Tuning a minibinder against a haem-binding domain-containing protein

The target is a haem-binding domain-containing protein from Flavobacteriales. The site is a mostly helical surface near its C-terminus, where exposed hydrophobic side chains lie beside a row of asparagines and several charged residues.

Target sequence: MKMNRRKVGIGLLIVIIGIQFIRPNKPVIQQATLDDIILFNKPTDEVKRLLKNACYDCHSNETKSYWYSNIAPLAWIIDKDISQGRNKLNFSNWEKNTLGEKIELAGEIMHQMYEGGMPLKEYVIMHSEANLSKKEKNKITNWINSLID

Starting binder: QHHPELSPFLYAFYTELLMKLDELRAIAKDDKDKMEANMLQVEVKKMMYTAADEKAAKKFYKKFMKFSKKVKAKAAA

Here is the predicted structure of the unmutated complex.
């Protein structure tokens, strides 16, 4: 089969352009309600900033849009990460949880932050403001611990 | 903020542990120990919510005593 580089290049361009119309899992963006952990519980401005910068893109309904988050196939990976993150923990729905559910979630948050599983390394590379020091992690976890008294 | 079936003795015991963990978090010199204090308090709150029995409370107390000794030794240094 003789297929020159121009025909392969044109075929790849057609595929790249065509897949831009495929986005089955685009995350739904919603404004905060009183179910939201920040809006209802009103942390300090610093804790609010830390949560928004490190957690809210994947763990809230207020996901920010970035240039790379709208370009397939990267968009598909990011959309899946957001969907999975929201399913595990959605701060926009915090107040819908019972006290027992909040206790379990608080433990999971602290475990993931302490063990270094969250925020994800890949996310921190793209978003340096999401790189939390141990002191900053303590500010978040201290505040979350106060919410389950 | 506890399971209705939690005995008054266990309620008082868990409440005392939460207070001691507040004190330990305040005197802890490093951020890792402050985070561990928070995690231990979540364990206590979970035991209060599920009405964990005396066996579970005794097991936790051993973990708490280890942590308490570690934090106090560092604070004294």
């Amino acid at each position: 089969m003789k297929m020159n580089r121009r025909k392969v290049g044109i075929g790849l361009l057609i595929v790249i352009i065509g897949i831009q119309f495929i986005r089955p899992n685009k995350p739904v963006i919603q404004q905060a309600t009183l179910d939201d952990i920040i809006l209802f519980n009103k942390p300090t401005d610093e804790v609010k900033r830390l949560l928004k910068n490190a957690c809210y893109d994947c763990h809230s309904n207020e996901t920010k849009s970035y240039w790379y988050s709208n370009i397939a196939p990267l968009a598909w990976i990011i959309d899946k990460d957001i969907s999975q993150g929201r399913n595990k923990l959605n701060f926009s729905n915090w107040e819908k949880n019972t006290l027992g559910e909040k206790i379990e979630l608080a433990g999971e948050i602290m475990h993931q932050m302490y063990e270094g599983g969250m925020p994800l390394k890949e996310y921190v590379i793209m978003h340096s403001e999401a790189n939390l020091s141990k002191k900053e992690k303590n500010k978040i976890t201290n505040w979350i611990n106060s919410l389950i008294d | 903020q506890h399971h209705p079936e939690l005995s008054p003795f266990l309620y008082a015991f868990y409440t005392e542990l939460l207070m001691k963990l507040d004190e330990l978090r305040a005197i802890a010199k490093d951020d890792k120990d402050k985070m561990e204090a928070n995690m231990l308090q979540v364990e206590v709150k979970k035991m209060m919510y599920t009405a964990a029995d005396e066996k579970a409370a005794k097991k936790f107390y051993k973990k708490f005593m280890k942590f308490s000794k570690k934090v106090k030794a560092k604070a004294a240094a």

All structures and outcomes here are computed predictions, not laboratory measurements. The binder has 77 residues, and every residue numbered 99 or higher belongs to the target.

The binder's second helix makes most of the contacts. Met35, Met39 and Val42 cover the patch around target Met110 and Tyr114, while Asn38, Gln41 and Lys45 face the asparagine row. Each candidate is made from, and compared with, the best design so far. Its mutations carry forward only if it ranks higher.

1. Arginine in place of Lys32, phenylalanine in place of Gln41 and arginine in place of Lys45 together rank far lower than the start. Gln41 and Lys45 both hydrogen-bond to target Asn145, whereas the candidate has no reliable pose. Both arginines preserve charge, so the loss of the glutamine amide is one suspect, though arginine's different shape could also matter.

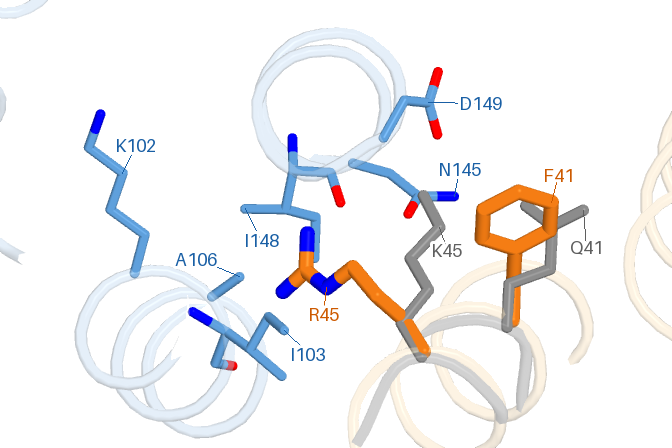
Arginine in place of Lys45 and phenylalanine in place of Gln41, overlaid on the earlier pose, with old side chains gray, new ones orange and target residues, including Asn145 and Asp149, blue. Each close-up shows one of several predicted models, with close polar atoms joined by dashes; the text follows the consensus of the predictions, so the two can differ.

2. With histidine in place of Asn38, leucine in place of Lys45 and lysine in place of Tyr49, the candidate scores far below the start. Asn38 hydrogen-bonds to target Thr141, Asn142 and Asn145, Lys45 pairs with Asp149, and Tyr49 rests on Leu99, Gly100 and Ile103. The mutant cannot be placed confidently, and any of these changes could be responsible.

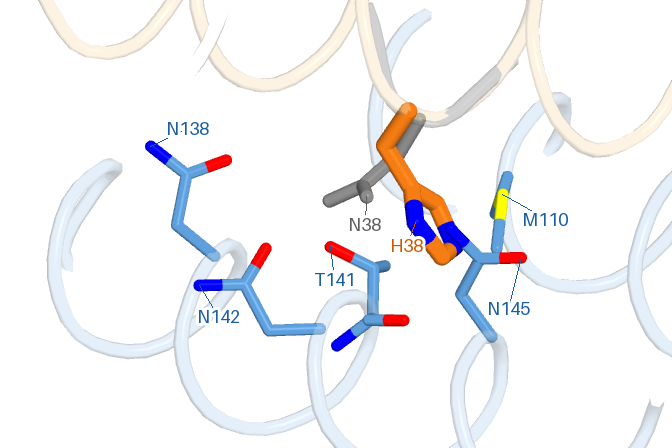
Histidine in place of Asn38, overlaid on the earlier pose near target Thr141, Asn142 and Asn145.

3. Tryptophan in place of Asn38, alone, is far inferior by the score. The asparagine sits in the middle of the interface, against target Met110, with an amide that can both donate and accept hydrogen bonds. No dependable pose emerges with tryptophan, probably because the indole is too bulky and cannot reproduce that network.

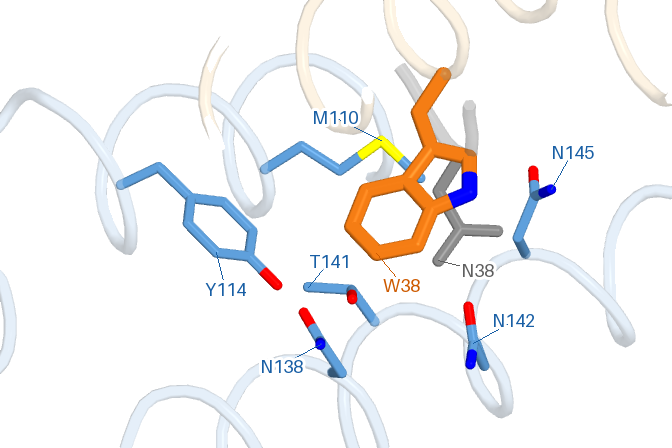
Tryptophan in place of Asn38, with target Met110, Thr141, Asn142 and Asn145.

4. Leucine in place of Met39, histidine in place of Gln41 and glycine in place of Lys45 rank much lower. Met39 lies on target Met110 and Tyr114, and the other two residues engage Asn145. The new contacts are uncertain, but glycine cannot form the salt bridge to Asp149 and may also loosen the helix.

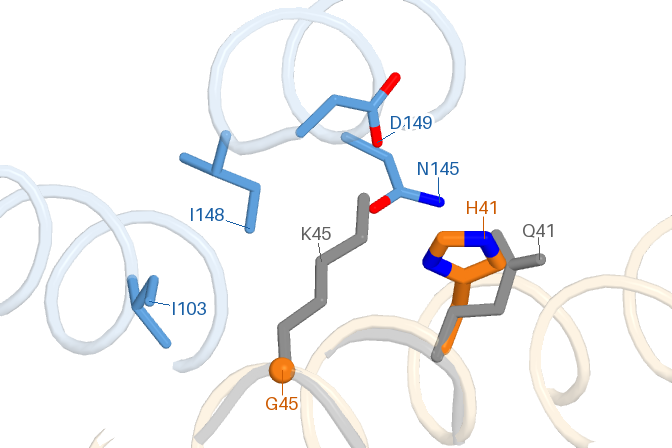
Glycine in place of Lys45 and histidine in place of Gln41, overlaid on the earlier pose near target Asn145 and Asp149.

5. A candidate with alanine in place of Lys32, serine in place of Lys34 and isoleucine in place of Lys46 scores far below the start. Ala32 loses target Tyr114, while Ser34 only grazes Asn138, as the lysine does. Ile46 trades a salt bridge with Glu104 for packing against Ile103, and Tyr49 slips off Leu99. The new hydrophobic contact apparently does not repay these losses.

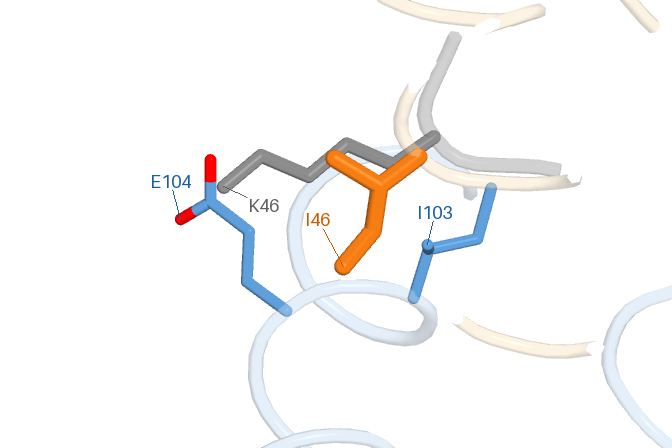
Isoleucine in place of Lys46, with target Ile103 and Glu104.

6. Leucine in place of Arg25, glutamine in place of Asp31 and glutamate in place of Tyr49 are together far inferior by the score. Arg25, on the first helix, hardly reaches the target, but Asp31 hydrogen-bonds to Asn138 and Tyr49 covers a nonpolar patch. There is no trustworthy new pose, though a carboxylate facing Leu99 and Ile103 is a plausible liability.

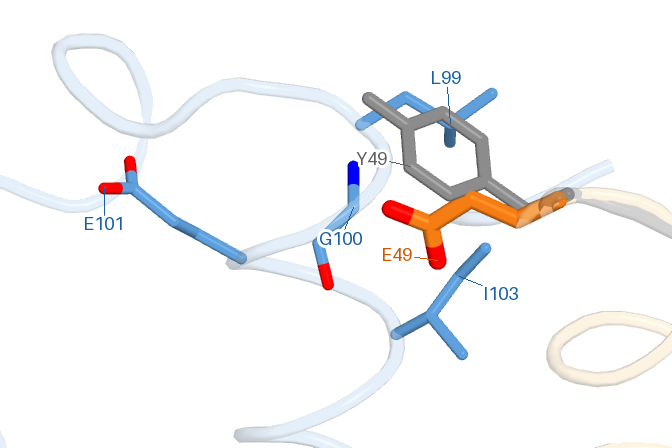
Glutamate in place of Tyr49, overlaid on the earlier pose near target Leu99, Gly100 and Ile103.

7. With leucine in place of Lys34, tyrosine in place of Lys45 and asparagine in place of Lys46, the design ranks far lower. Its position on the target is unresolved. Lys45 and Lys46 form salt bridges with target Asp149 and Glu104 respectively, so removing both charges may cost more than changing the peripheral Lys34.

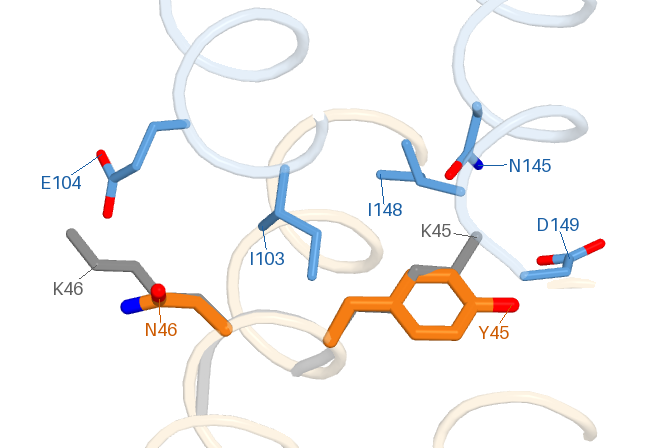
Tyrosine in place of Lys45 and asparagine in place of Lys46, overlaid on the earlier pose near target Glu104 and Asp149.

8. Aspartate in place of Asn38 scores far below the start. It still hydrogen-bonds to target Thr141 and reaches the backbone of Asn142, but the bond to Asn145 disappears, as does Asp31's backbone hydrogen bond with Asn138. New contacts from Arg25 and Lys34 do not compensate. Aspartate is about the same size as asparagine, so the likely problem is its charge or its inability to donate hydrogen bonds.

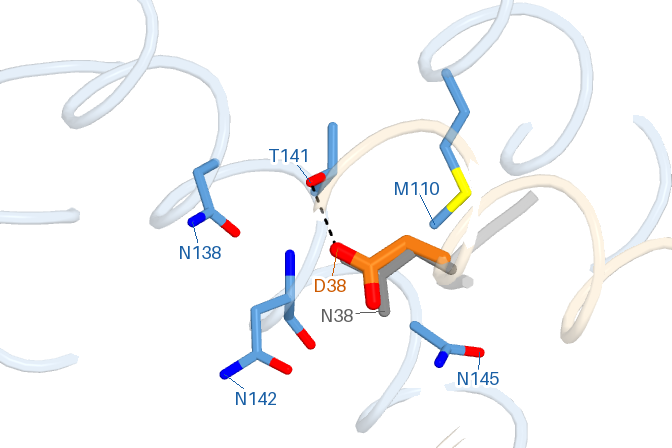
Aspartate in place of Asn38, with target Met110, Thr141, Asn142 and Asn145.

9. Tyrosine in place of Gln1, leucine in place of Asn38 and histidine in place of Lys46 rank much lower. Originally, Gln1 touches target Leu99 from the N-terminal loop and Lys46 pairs with Glu104. No convincing complex is predicted for the candidate. Leucine roughly matches asparagine in shape but lacks its polar atoms, which may be part of the cost.

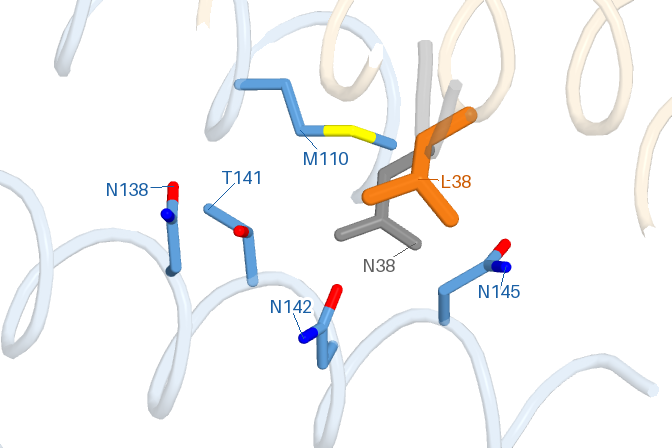
Leucine in place of Asn38, with target Met110, Thr141, Asn142 and Asn145.

10. Combining aspartate in place of Asn38, valine in place of Lys45 and phenylalanine in place of Tyr49 gives a design far inferior by the score. Its contacts cannot be read reliably. The aspartate is already costly alone, and valine cannot pair with target Asp149, so this says little about whether Tyr49 needs its hydroxyl.

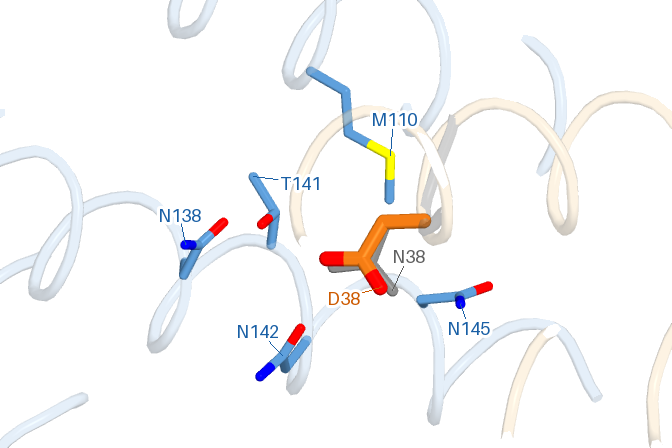
Aspartate in place of Asn38, overlaid on the earlier pose near target Thr141, Asn142 and Asn145.

11. Lysine in place of Arg25, glutamate in place of Asp30 and leucine in place of Lys32 score above the start. Lys25 hydrogen-bonds to target Asn142, which arginine only brushes, and Leu32 keeps Tyr114 while adding Lys134. Loop position 30 makes no lasting contact either way. Packing also grows between Lys34 and Asn138, Met35 and Met113, and Asn38 and Thr141, although Asp31 loses its backbone hydrogen bond with Asn138. Leucine plausibly suits the aromatic ring and the lysine's hydrocarbon stem, but no mutation is isolated. All three carry forward in the best design so far.

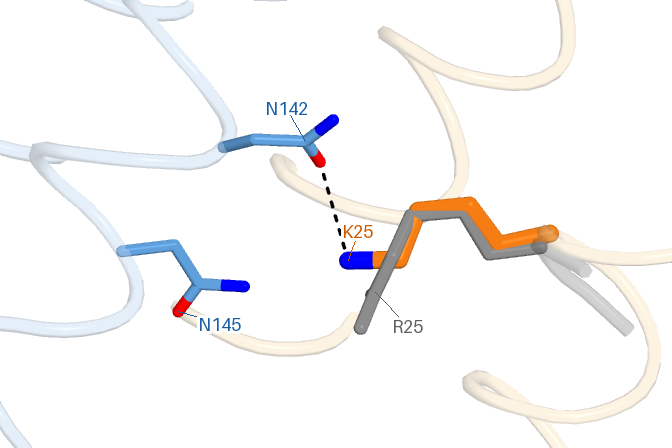
Lysine in place of Arg25, with target Asn142 and Asn145.

12. Arginine in place of Lys25, lysine in place of Leu32 and glutamate in place of Met65 rank about level with the best design so far and are not kept. The two reversions undo the new contacts and restore backbone hydrogen bonding with target Asn138. Position 65, on the third helix, stays off the target. The tie cautions against crediting the previous gain to Lys25 and Leu32 alone.

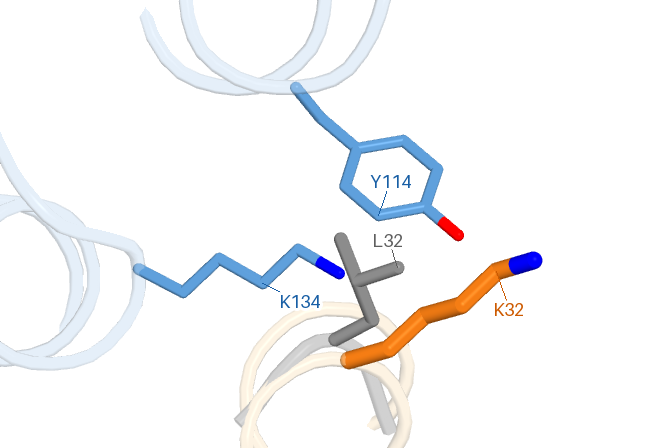
Lysine in place of Leu32, with target Tyr114 and Lys134.

13. With alanine in place of Lys25, leucine in place of Asp31 and alanine in place of Tyr49, the candidate scores far below the best design so far. No clear pose is found. The mutations remove a donor to target Asn142, an acid beside Lys134 and Lys135, and the ring over Leu99 and Ile103, which a methyl group is unlikely to replace.

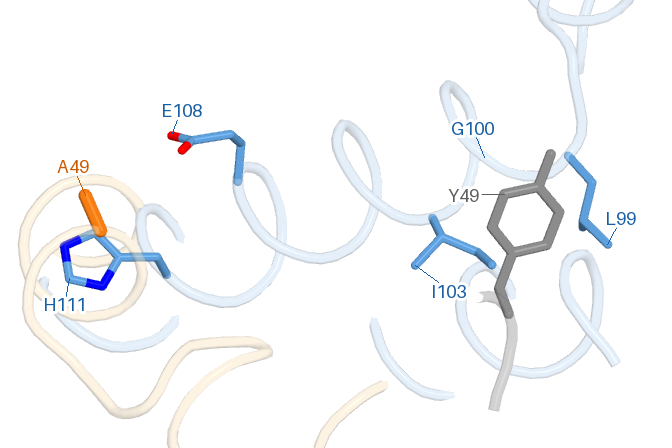
Alanine in place of Tyr49, overlaid on the earlier pose near target Leu99, Gly100 and Ile103.

14. Isoleucine in place of Asp31, leucine in place of Lys34 and serine in place of Asn38 are far inferior by the score. Asp31 leans on target Lys134 and Lys135, and Lys34 on Asn138, while the candidate's placement is uncertain. Serine is polar but probably too short to span the Asn38 network, and the hydrophobic replacements may fit their polar surroundings poorly.

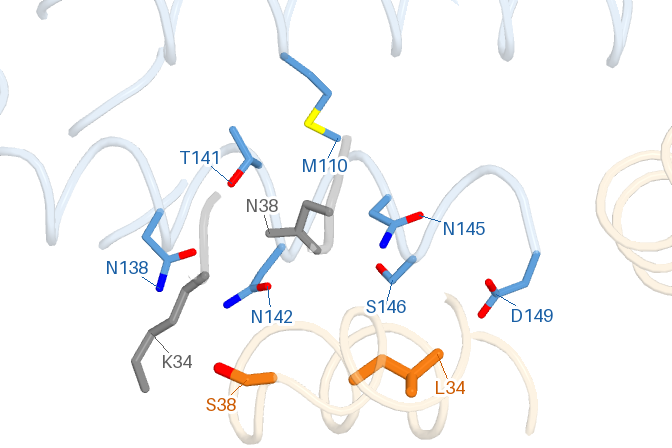
Serine in place of Asn38 and leucine in place of Lys34, overlaid on the earlier pose near target Asn138, Thr141, Asn142 and Asn145.

15. Glycine in place of Ala51 ranks higher and becomes part of the best design so far. This position, in the loop after the second helix, has no stable target contact before or after. The only contact change is that Val42 loses target Ala106, which does not explain the gain. Glycine may simply let the loop turn more easily.

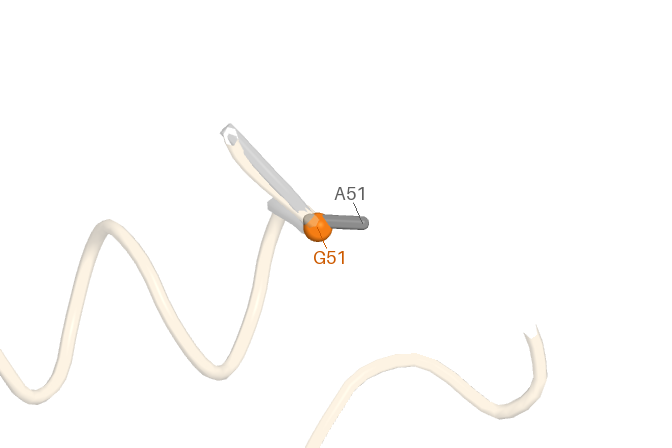
Glycine in place of Ala51, with no target residue close enough to draw.

16. Isoleucine in place of Lys25, glutamate in place of Leu32 and serine in place of Tyr49 score far below the best design so far. Glu32 gains a salt bridge to target Lys134 but leaves Tyr114, Ile25 loses Asn142, and Ser49 only skims Gly100 and Ile103. Lys34 and Met35 shed packing, and Asn38 loses its hydrogen bond to Thr141. An added charge pair seems poor compensation for such widespread loosening.

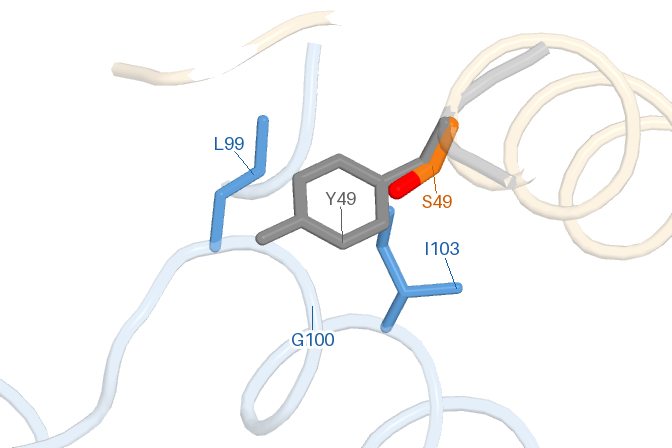
Serine in place of Tyr49, with target Leu99, Gly100 and Ile103.

17. Aspartate in place of Ala26 leaves the ranking essentially unchanged and is not carried forward. Neither side chain at this first-helix position steadily touches the target, which probably accounts for the tolerance. Met39 loses contact with target His111 at no evident cost.

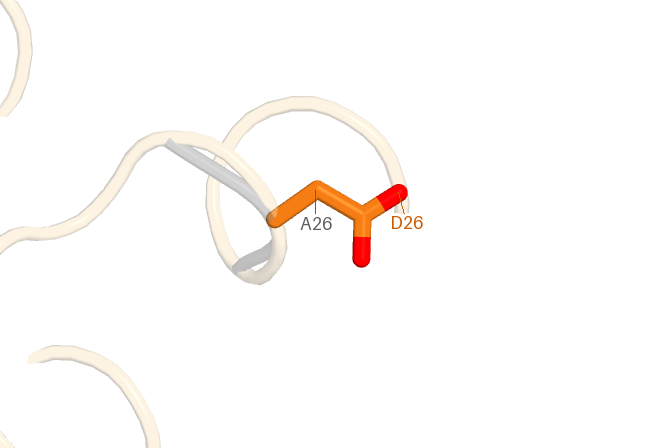
Aspartate in place of Ala26, with no target residue close enough to draw.

18. Valine in place of Lys45, alone, ranks far lower. The lysine hydrogen-bonds to the side chain and backbone of target Asn145, lies along Ile148 and pairs with Asp149. With valine there is no credible pose. A short, branched, uncharged residue presumably cannot do those jobs, and it is also less favorable in a helix.

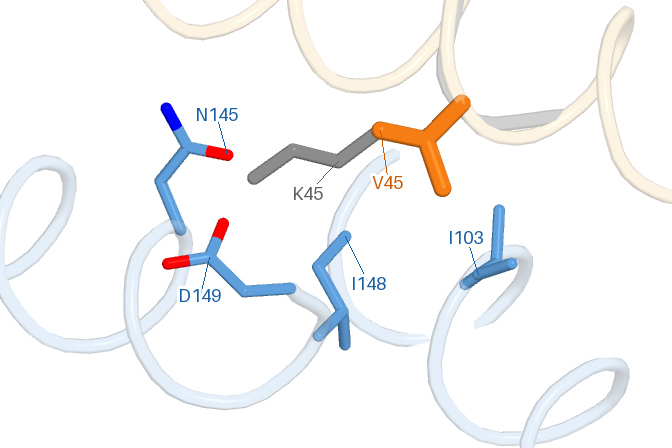
Valine in place of Lys45, overlaid on the earlier pose near target Asn145, Ile148 and Asp149.

19. Glutamate in place of Leu32, valine in place of Met39 and threonine in place of Tyr49 are far inferior by the score. Glu32 again swaps target Tyr114 for a salt bridge with Lys134. Val39 keeps Met110 but misses His111 and Tyr114, and Thr49 scarcely reaches Ile103. Lys34, Met35 and Asn38 also lose packing, suggesting that the candidate covers too little of the surface.

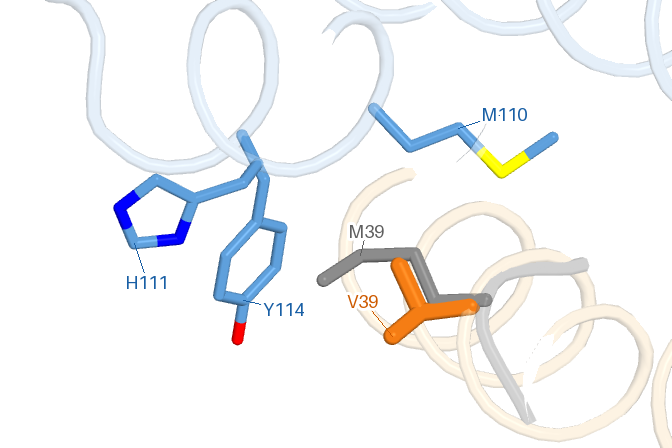
Valine in place of Met39, with target Met110, His111 and Tyr114.

The best design overall is candidate 15, which ranks far higher than the start and has a confidently predicted interface. It carries lysine in place of Arg25, glutamate in place of Asp30, leucine in place of Lys32 and glycine in place of Ala51.

Final binder: QHHPELSPFLYAFYTELLMKLDELKAIAKEDLDKMEANMLQVEVKKMMYTGADEKAAKKFYKKFMKFSKKVKAKAAA

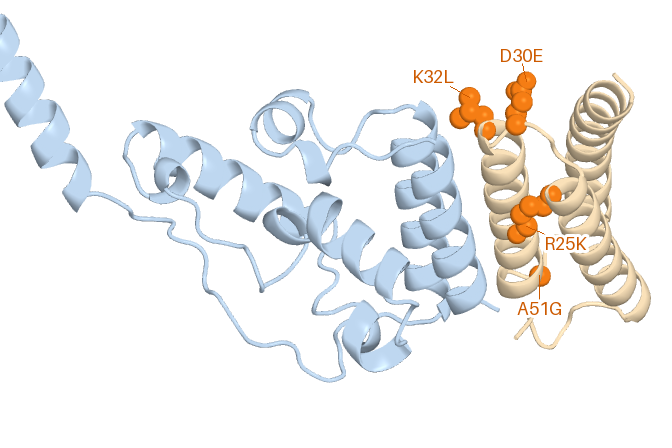
The whole final complex, with the target pale blue, the binder pale orange and side chains that differ from the start as orange spheres.

Above all, the predictions favor keeping the polar contacts of the second helix. Position 38 calls for a small neutral amide to meet target Thr141, Asn142 and Asn145, and position 45 for a long, positively charged lysine to reach Asn145, Ile148 and Asp149. These have the firmest support, since tryptophan or aspartate at 38 and valine at 45 each rank far lower alone.

Around them, the favored design lays Leu32, Met35, Met39 and Val42 over the Met110 and Tyr114 region, and the ring of Tyr49 over Leu99, Gly100 and Ile103. Lys46 pairs with Glu104, Gln41 and Lys25 hydrogen-bond to the asparagine row, and Asp31 sits beside Lys134 and Lys135. These preferences are less certain because they rest on combined mutations or modelled contacts alone, and arginine at 25 with lysine at 32 also appears in a design of about equal rank.

The predictions argue against shrinking or charging position 49, shortening Met39, removing the lysines that face target acids, or giving up broad packing for a new salt bridge. They also favor glycine at loop position 51, so residues outside the interface deserve attention too.